Minibinder design against a type 11 methyltransferase from Oscillatoriales

Target sequence: MLGVFEQKLNNAKPGLKEKVQLILGDMTAPPINRRKFCLIIFGGSQFLHLSTDEQRLSCLNNSRCLLADEGVIVISNSNLSQKSEYNRTEKSEQLNHEWILQAQGKWENGAYQENFKLIPTSQMQQEYLFGWRLYPVKDTHMKNLIESAGLRCVTLPSNLPMPQGRYIYICRNNI

Starting binder: MRFVVRVFSDDEDEDEIEFLDAIIEYVLDEQARRADDDDDDDEFEVEVFIVVSPPDPDNPNGVLSFLLLIRVRKRR

None of these binders was made or assayed; all structures and binding effects are computed predictions.

1. The variant carrying Val52→Thr/Asn61→Arg/Val63→Pro was predicted to match its parent, the starting binder. Thr52 kept the strand's backbone hydrogen bonds to target Ile23 and Gly25. In the loop, Arg61 and Pro63 both lost theirs to target Gly131 (proline has no amide hydrogen to donate), though Pro63 still touched Trp132. Those loop bonds seemed dispensable here. The parent was retained.

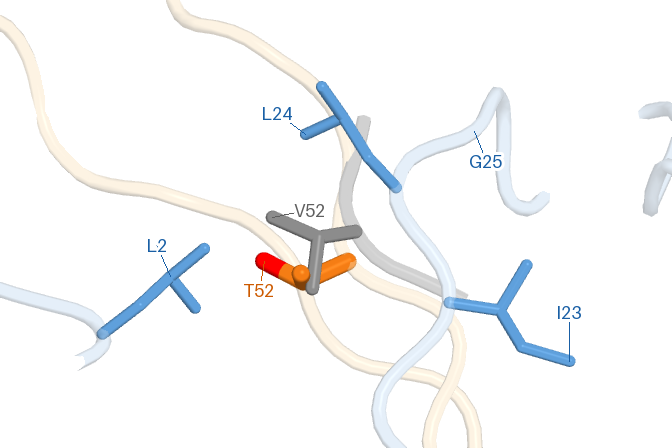
Val52→Thr near target Ile23 and Gly25, with the old side chain gray, the new one orange and target residues blue. In every panel, a dashed line is a polar contact in that particular model; some don't hold up in repeat predictions, and the text doesn't count them.

2. Relative to the parent, Val4→Leu/Glu16→Asp gave an equivalent predicted binder and was not kept. Position 4, in the first helix, had no consistent contact either way. In the second helix, the shorter Asp16 gave up hydrogen bonds to target Gly44 and Ser76 but held the salt bridge to Arg166, which was apparently enough.

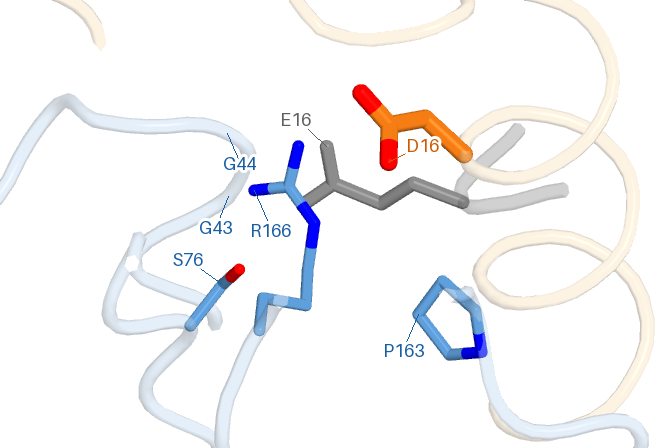
Glu16→Asp beside target Gly44, Ser76 and Arg166.

3. Phe19→Asn/Glu47→Ala was predicted to be severely detrimental, and the complex could not be modelled reliably. Phe19, on the second helix, had lain against target Leu160, Pro161, Met162, Pro163 and Ile168, whereas Glu47 only grazed Lys19. A small polar amide on that greasy patch was the likelier cause. The parent stayed.

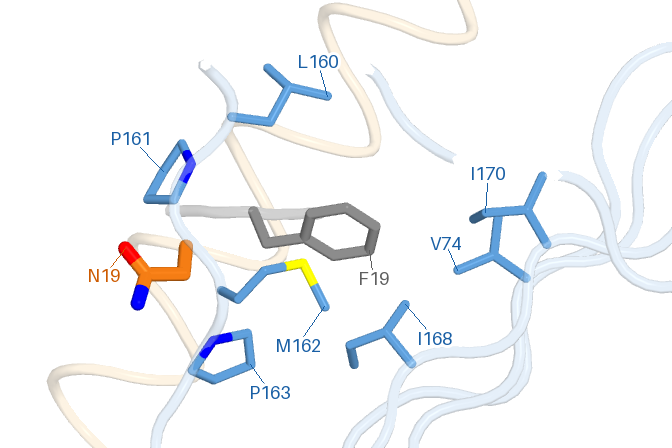
Phe19→Asn among target Leu160, Pro161, Pro163 and Ile168.

4. The result of Ala32→Ile/Ser65→Pro was improved predicted binding, and this variant became the parent. Ile32, on the second helix, reached target Leu16, where alanine had made no lasting contact. Pro65 stayed against target Met27 and traded serine's hydrogen bond to His49 for a packing contact. Added nonpolar contact or a stiffer loop could have helped, but the two mutations were not separated.

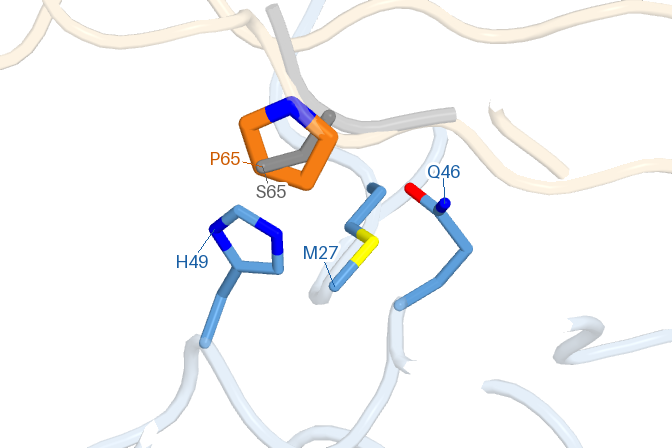
Ser65→Pro beside target Met27, Gln46 and His49.

5. With Glu16→Tyr/Phe19→Tyr, the binder was predicted to perform like the parent, which was retained. Tyr16 lost the salt bridge but preserved the hydrogen bonds to target Gly44 and Ser76 and lay against Arg166 and Ile168. Tyr19 covered most of the patch that phenylalanine had. The binder shifted, and its Asp11 paired with target Arg166, perhaps compensating for the missing charge.

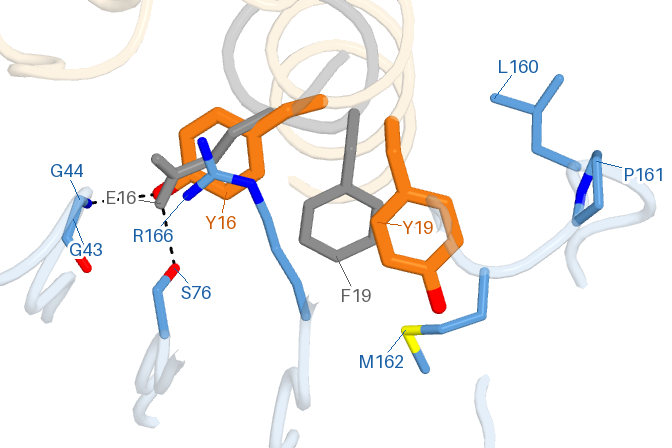
Glu16→Tyr and Phe19→Tyr near target Gly44, Ser76, Pro161 and Arg166.

6. The Val46→Met/Val51→Tyr/Asn61→Met variant fell far below the parent in predicted binding and was dropped. Val46, in the first strand, had touched target Leu9 and Leu16 and made backbone bonds to Lys17 and Lys19; methionine held none of these. Met61 lost the bond to target Gly131. Tyr51 spread further across the target, reaching Ile23, Met27 and Pro31, but binder residues 44, 48 and 50 lost contacts, suggesting that the strand had loosened.

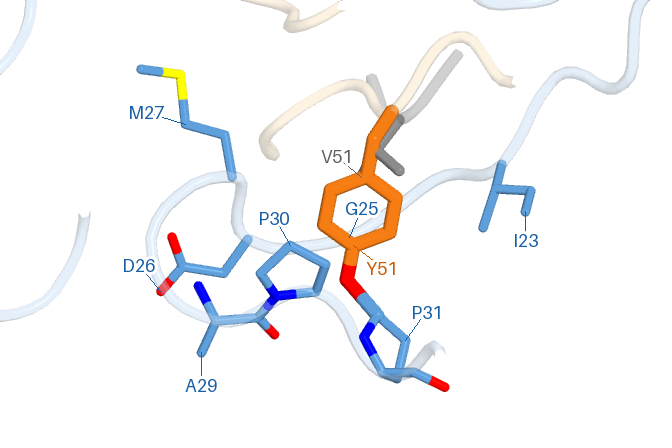
Val51→Tyr against target Ile23, Gly25, Met27 and Pro30.

7. Val46→Glu/Ile70→Pro/Arg71→Leu made a much poorer predicted binder, with no trustworthy placement on the target, so the parent stood. Ile70 had paired the second strand with the backbone of target Cys38 and Leu39, which proline would be expected to disrupt. Glu46 put a charge where valine had met leucines, and Leu71 replaced an arginine that had hydrogen-bonded to the backbone of target Lys36. Any of these could have contributed.

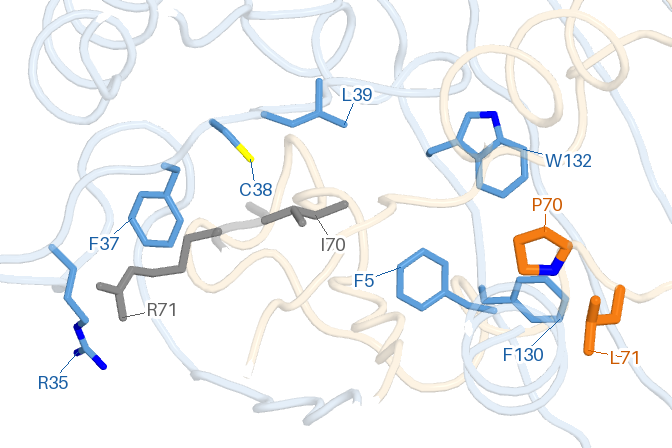
Ile70→Pro and Arg71→Leu near target Arg35, Phe37, Cys38 and Leu39, with the variant superimposed on the parent's pose.

8. Phe19→Ile/Phe66→Ser/Arg75→Lys was predicted to benefit binding and was carried forward. Ile19 covered less of the target but retained Pro161, Pro163 and Ile168, so an aromatic ring appeared unnecessary. Ser66, in the second strand, kept the backbone hydrogen bond to target Gln46. Lys75 made no stable contact, removing a like-charge approach between arginine and target Lys17. Meanwhile the first helix gained contacts with target Phe5, Lys13 and Leu16. No single mutation could be credited.

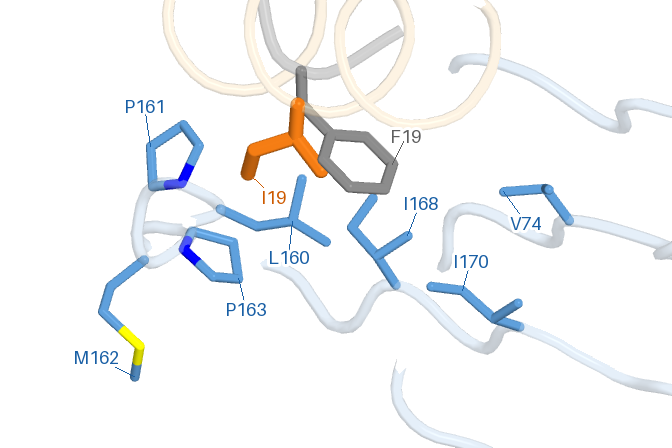
Phe19→Ile among target Pro161, Pro163 and Ile168.

9. The outcome of Val27→Ile/Leu68→Ser/Leu69→Asn was far weaker predicted binding, with no dependable model of the complex, and the variant was discarded. In the second strand, Leu68 had rested on target Ile41, and Leu69 on Ile32, Phe37 and Ile40. Making both polar probably stripped the core of this interface. The change at helix position 27, facing target Cys38 and Leu39, was chemically milder.

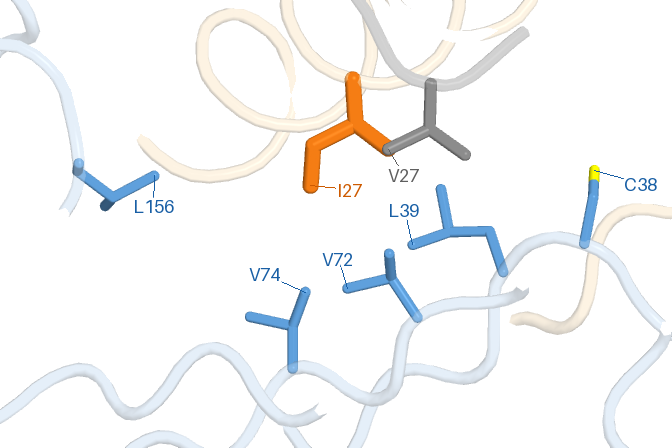
Val27→Ile near target Cys38, Leu39 and Val72.

10. Given Phe3→Trp/Arg34→Tyr/Leu69→Phe, the binder was predicted to underperform the parent, which was kept. Trp3 added a contact with target Leu16, while Tyr34 lost arginine's contact with Glu70. Phe69 retained leucine's partners and also reached target Pro30 and Leu66. Elsewhere, binder Asp10 lost contact with target Gly44 and a bond to the Ser45 backbone. Those losses may have outweighed the gains, or the larger ring may have fitted poorly.

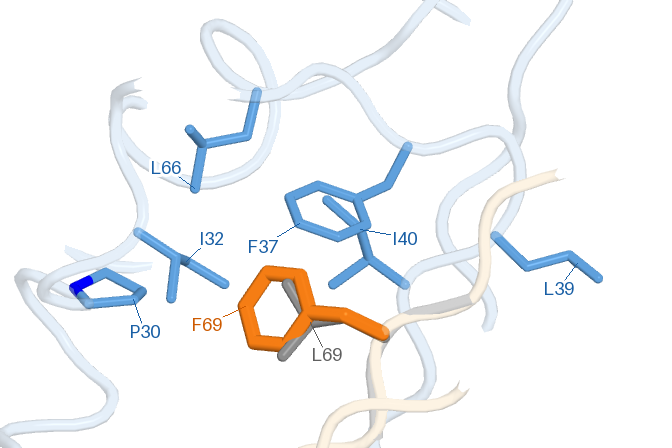
Leu69→Phe among target Pro30, Ile32, Phe37, Ile40 and Leu66.

11. The variant bearing Glu16→Arg/Glu18→Asn/Val52→Asn trailed the parent badly in predicted binding and was set aside. Arg16 still bonded to target Ser76, but lost Gly44 and replaced the salt bridge to Arg166 with a presumably repulsive pairing. Asn18 no longer touched target Pro161. Asn52 kept its backbone bonds but lost valine's contacts with target Leu2 and Phe5. The charge reversal was the obvious suspect, though it was not tested alone.

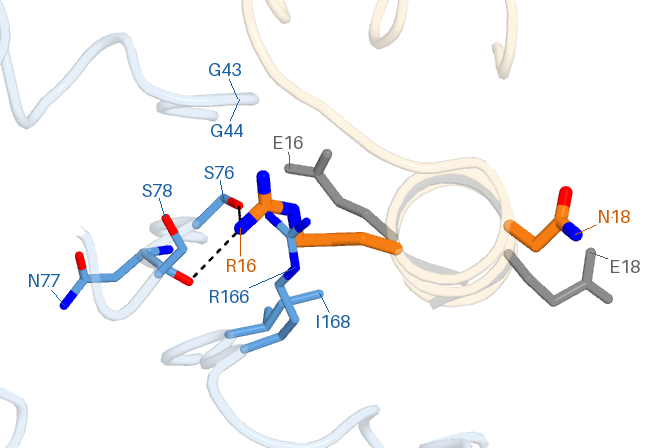
Glu16→Arg and Glu18→Asn, with target Gly44, Ser76 and Arg166.

12. Compared with the parent, Val4→Leu/Glu16→Phe gave a poorer predicted binder and was not adopted. Phe16 lay against target Ser76, Arg166 and Ile168, as tyrosine had, but offered neither a hydroxyl nor a charge. Binder Asp10 also lost bonds to target Ser45, Ser78 and Arg166, although Asp11 picked up the arginine. This suggested that position 16 needed a polar partner for the site. Leu4 may have contributed too, since it only brushed target Leu16, which valine contacted in this parent.

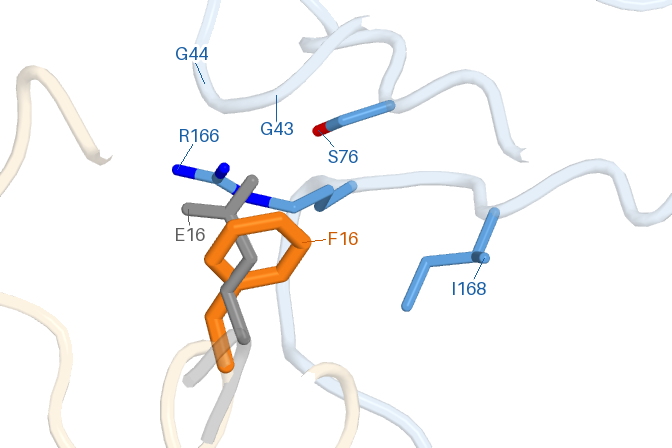
Glu16→Phe beside target Ser76, Arg166 and Ile168.

13. Gly62→Ser/Leu64→Met was predicted to favor binding, and the variant became the parent. Both positions lay in the loop before the second strand. Ser62, like glycine, only skimmed target Gly131, now brushing Trp132 as well. Met64 gave up leucine's contact with target Met1 and came lightly against His49. These contacts did not explain the gain.

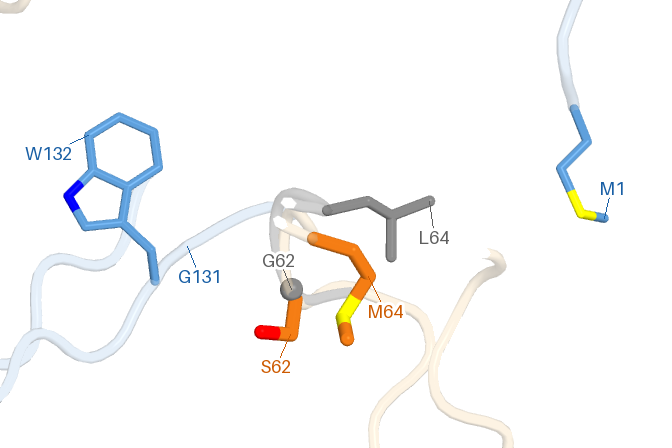
Gly62→Ser and Leu64→Met near target Met1, Gly131 and Trp132.

14. For Ser9→Phe/Gln31→Glu, the prediction was poorer binding, so the parent remained. Phe9, in the loop after the first helix, settled against target Ile41, Gly43 and Gln46, apparently displacing binder Phe8 from the latter two. Glu31 still touched target Cys38 but lost the hydrogen bond to the Asp69 backbone. Unlike an amide, a carboxylate cannot donate such a bond, and nearby target Asp69 and Glu70 might also have repelled it.

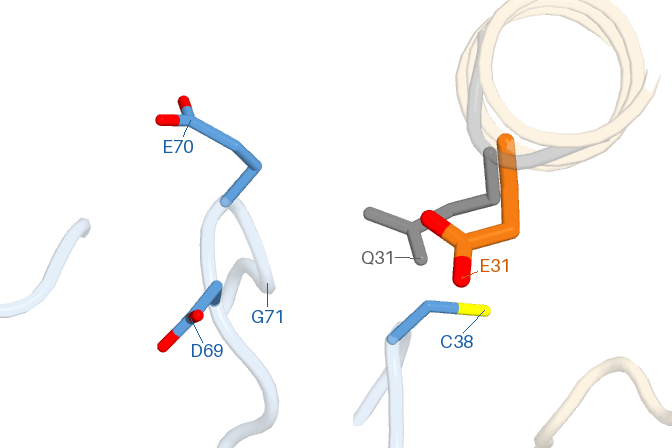
Gln31→Glu beside target Cys38, Asp69 and Glu70.

15. On introducing Phe49→Asp/Leu69→Phe, the binder was predicted to do worse than the parent, and the pair was dropped. Phe49, in the first strand, had covered target Gln21, Ile23, Arg35 and Phe37. Asp49 gained a salt bridge to Arg35 but lost Gln21 and placed a charge against Ile23 and Phe37, probably a poor exchange. Phe69 again reached target Pro30 and Leu66, and may have shared the blame.

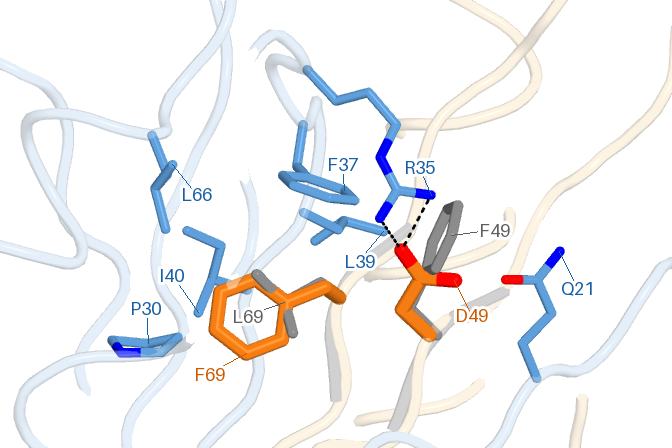
Phe49→Asp and Leu69→Phe near target Gln21, Arg35, Phe37 and Ile40.

16. The Asn61→Arg/Leu69→Phe variant bound less well than the parent in the prediction and was not kept. Arg61 still touched target Leu129 but lost the backbone bond to Gly131, a loss tolerated in variant 1. Phe69 made the same extra contacts as before. All three variants containing it had declined, which suggested that the ring was too bulky for this site, although it was never tested alone.

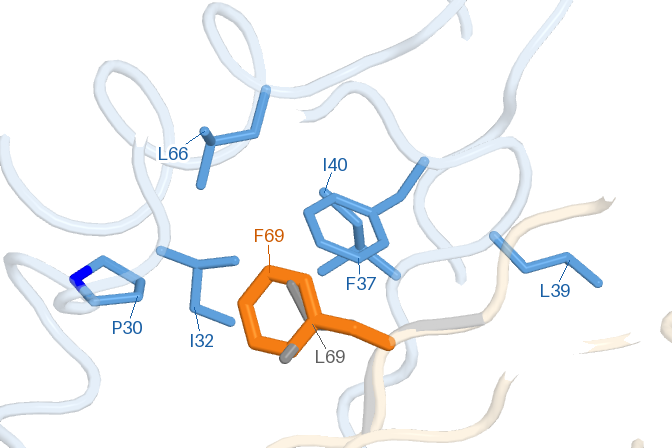
Leu69→Phe surrounded by target Pro30, Ile32, Phe37, Ile40 and Leu66.

The best design was variant 13, which accumulated Phe19→Ile/Ala32→Ile/Gly62→Ser/Leu64→Met/Ser65→Pro/Phe66→Ser/Arg75→Lys. It was predicted to bind far better than the starting binder, with a confidently modelled interface.

Final binder: MRFVVRVFSDDEDEDEIEILDAIIEYVLDEQIRRADDDDDDDEFEVEVFIVVSPPDPDNPNSVMPSLLLIRVRKKR

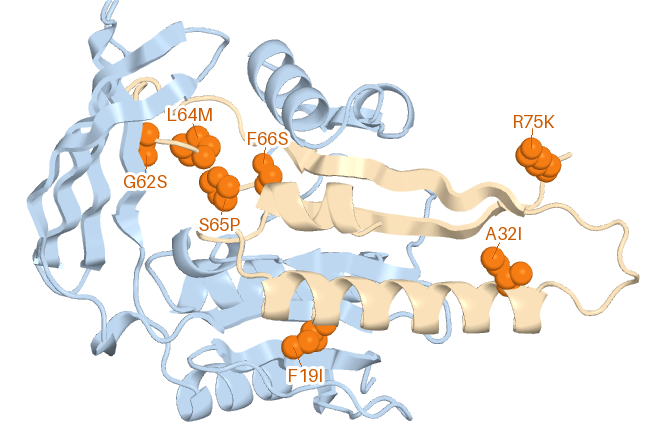
The final complex, with the target pale blue, the binder pale orange and side chains that differ from the start as orange spheres.

Overall, the predictions favored a binder that paired two strands with the target's backbone: binder residues 48, 50 and 52 with target Gln21, Ile23 and Gly25, and binder residues 68 and 70 with target Cys38, Leu39 and Ile41. These strands did best with nonpolar side chains, notably Phe49, Val52, Leu68, Ile70 and a leucine at 69 facing target Ile32, Phe37 and Ile40.

On the second helix, the predictions favored a hydrophobic residue at 19, aliphatic or aromatic, against target Pro161, Pro163 and Ile168. Position 16 suited a side chain that could form a salt bridge with target Arg166 or hydrogen-bond to Gly44 and Ser76, and glutamate did both. Gln31 supplied a donor for the target's Asp69 backbone, and the preferred loop set Pro65 against target Met27 and His49.

The changes to avoid, all inferred from combined mutations, were arginine or phenylalanine at 16, asparagine at 19, replacement of Val46, proline at 70, small polar or charged residues at 49, 68 and 69, and extra bulk at 69. Larger side chains often touched more of the target without improving predicted binding.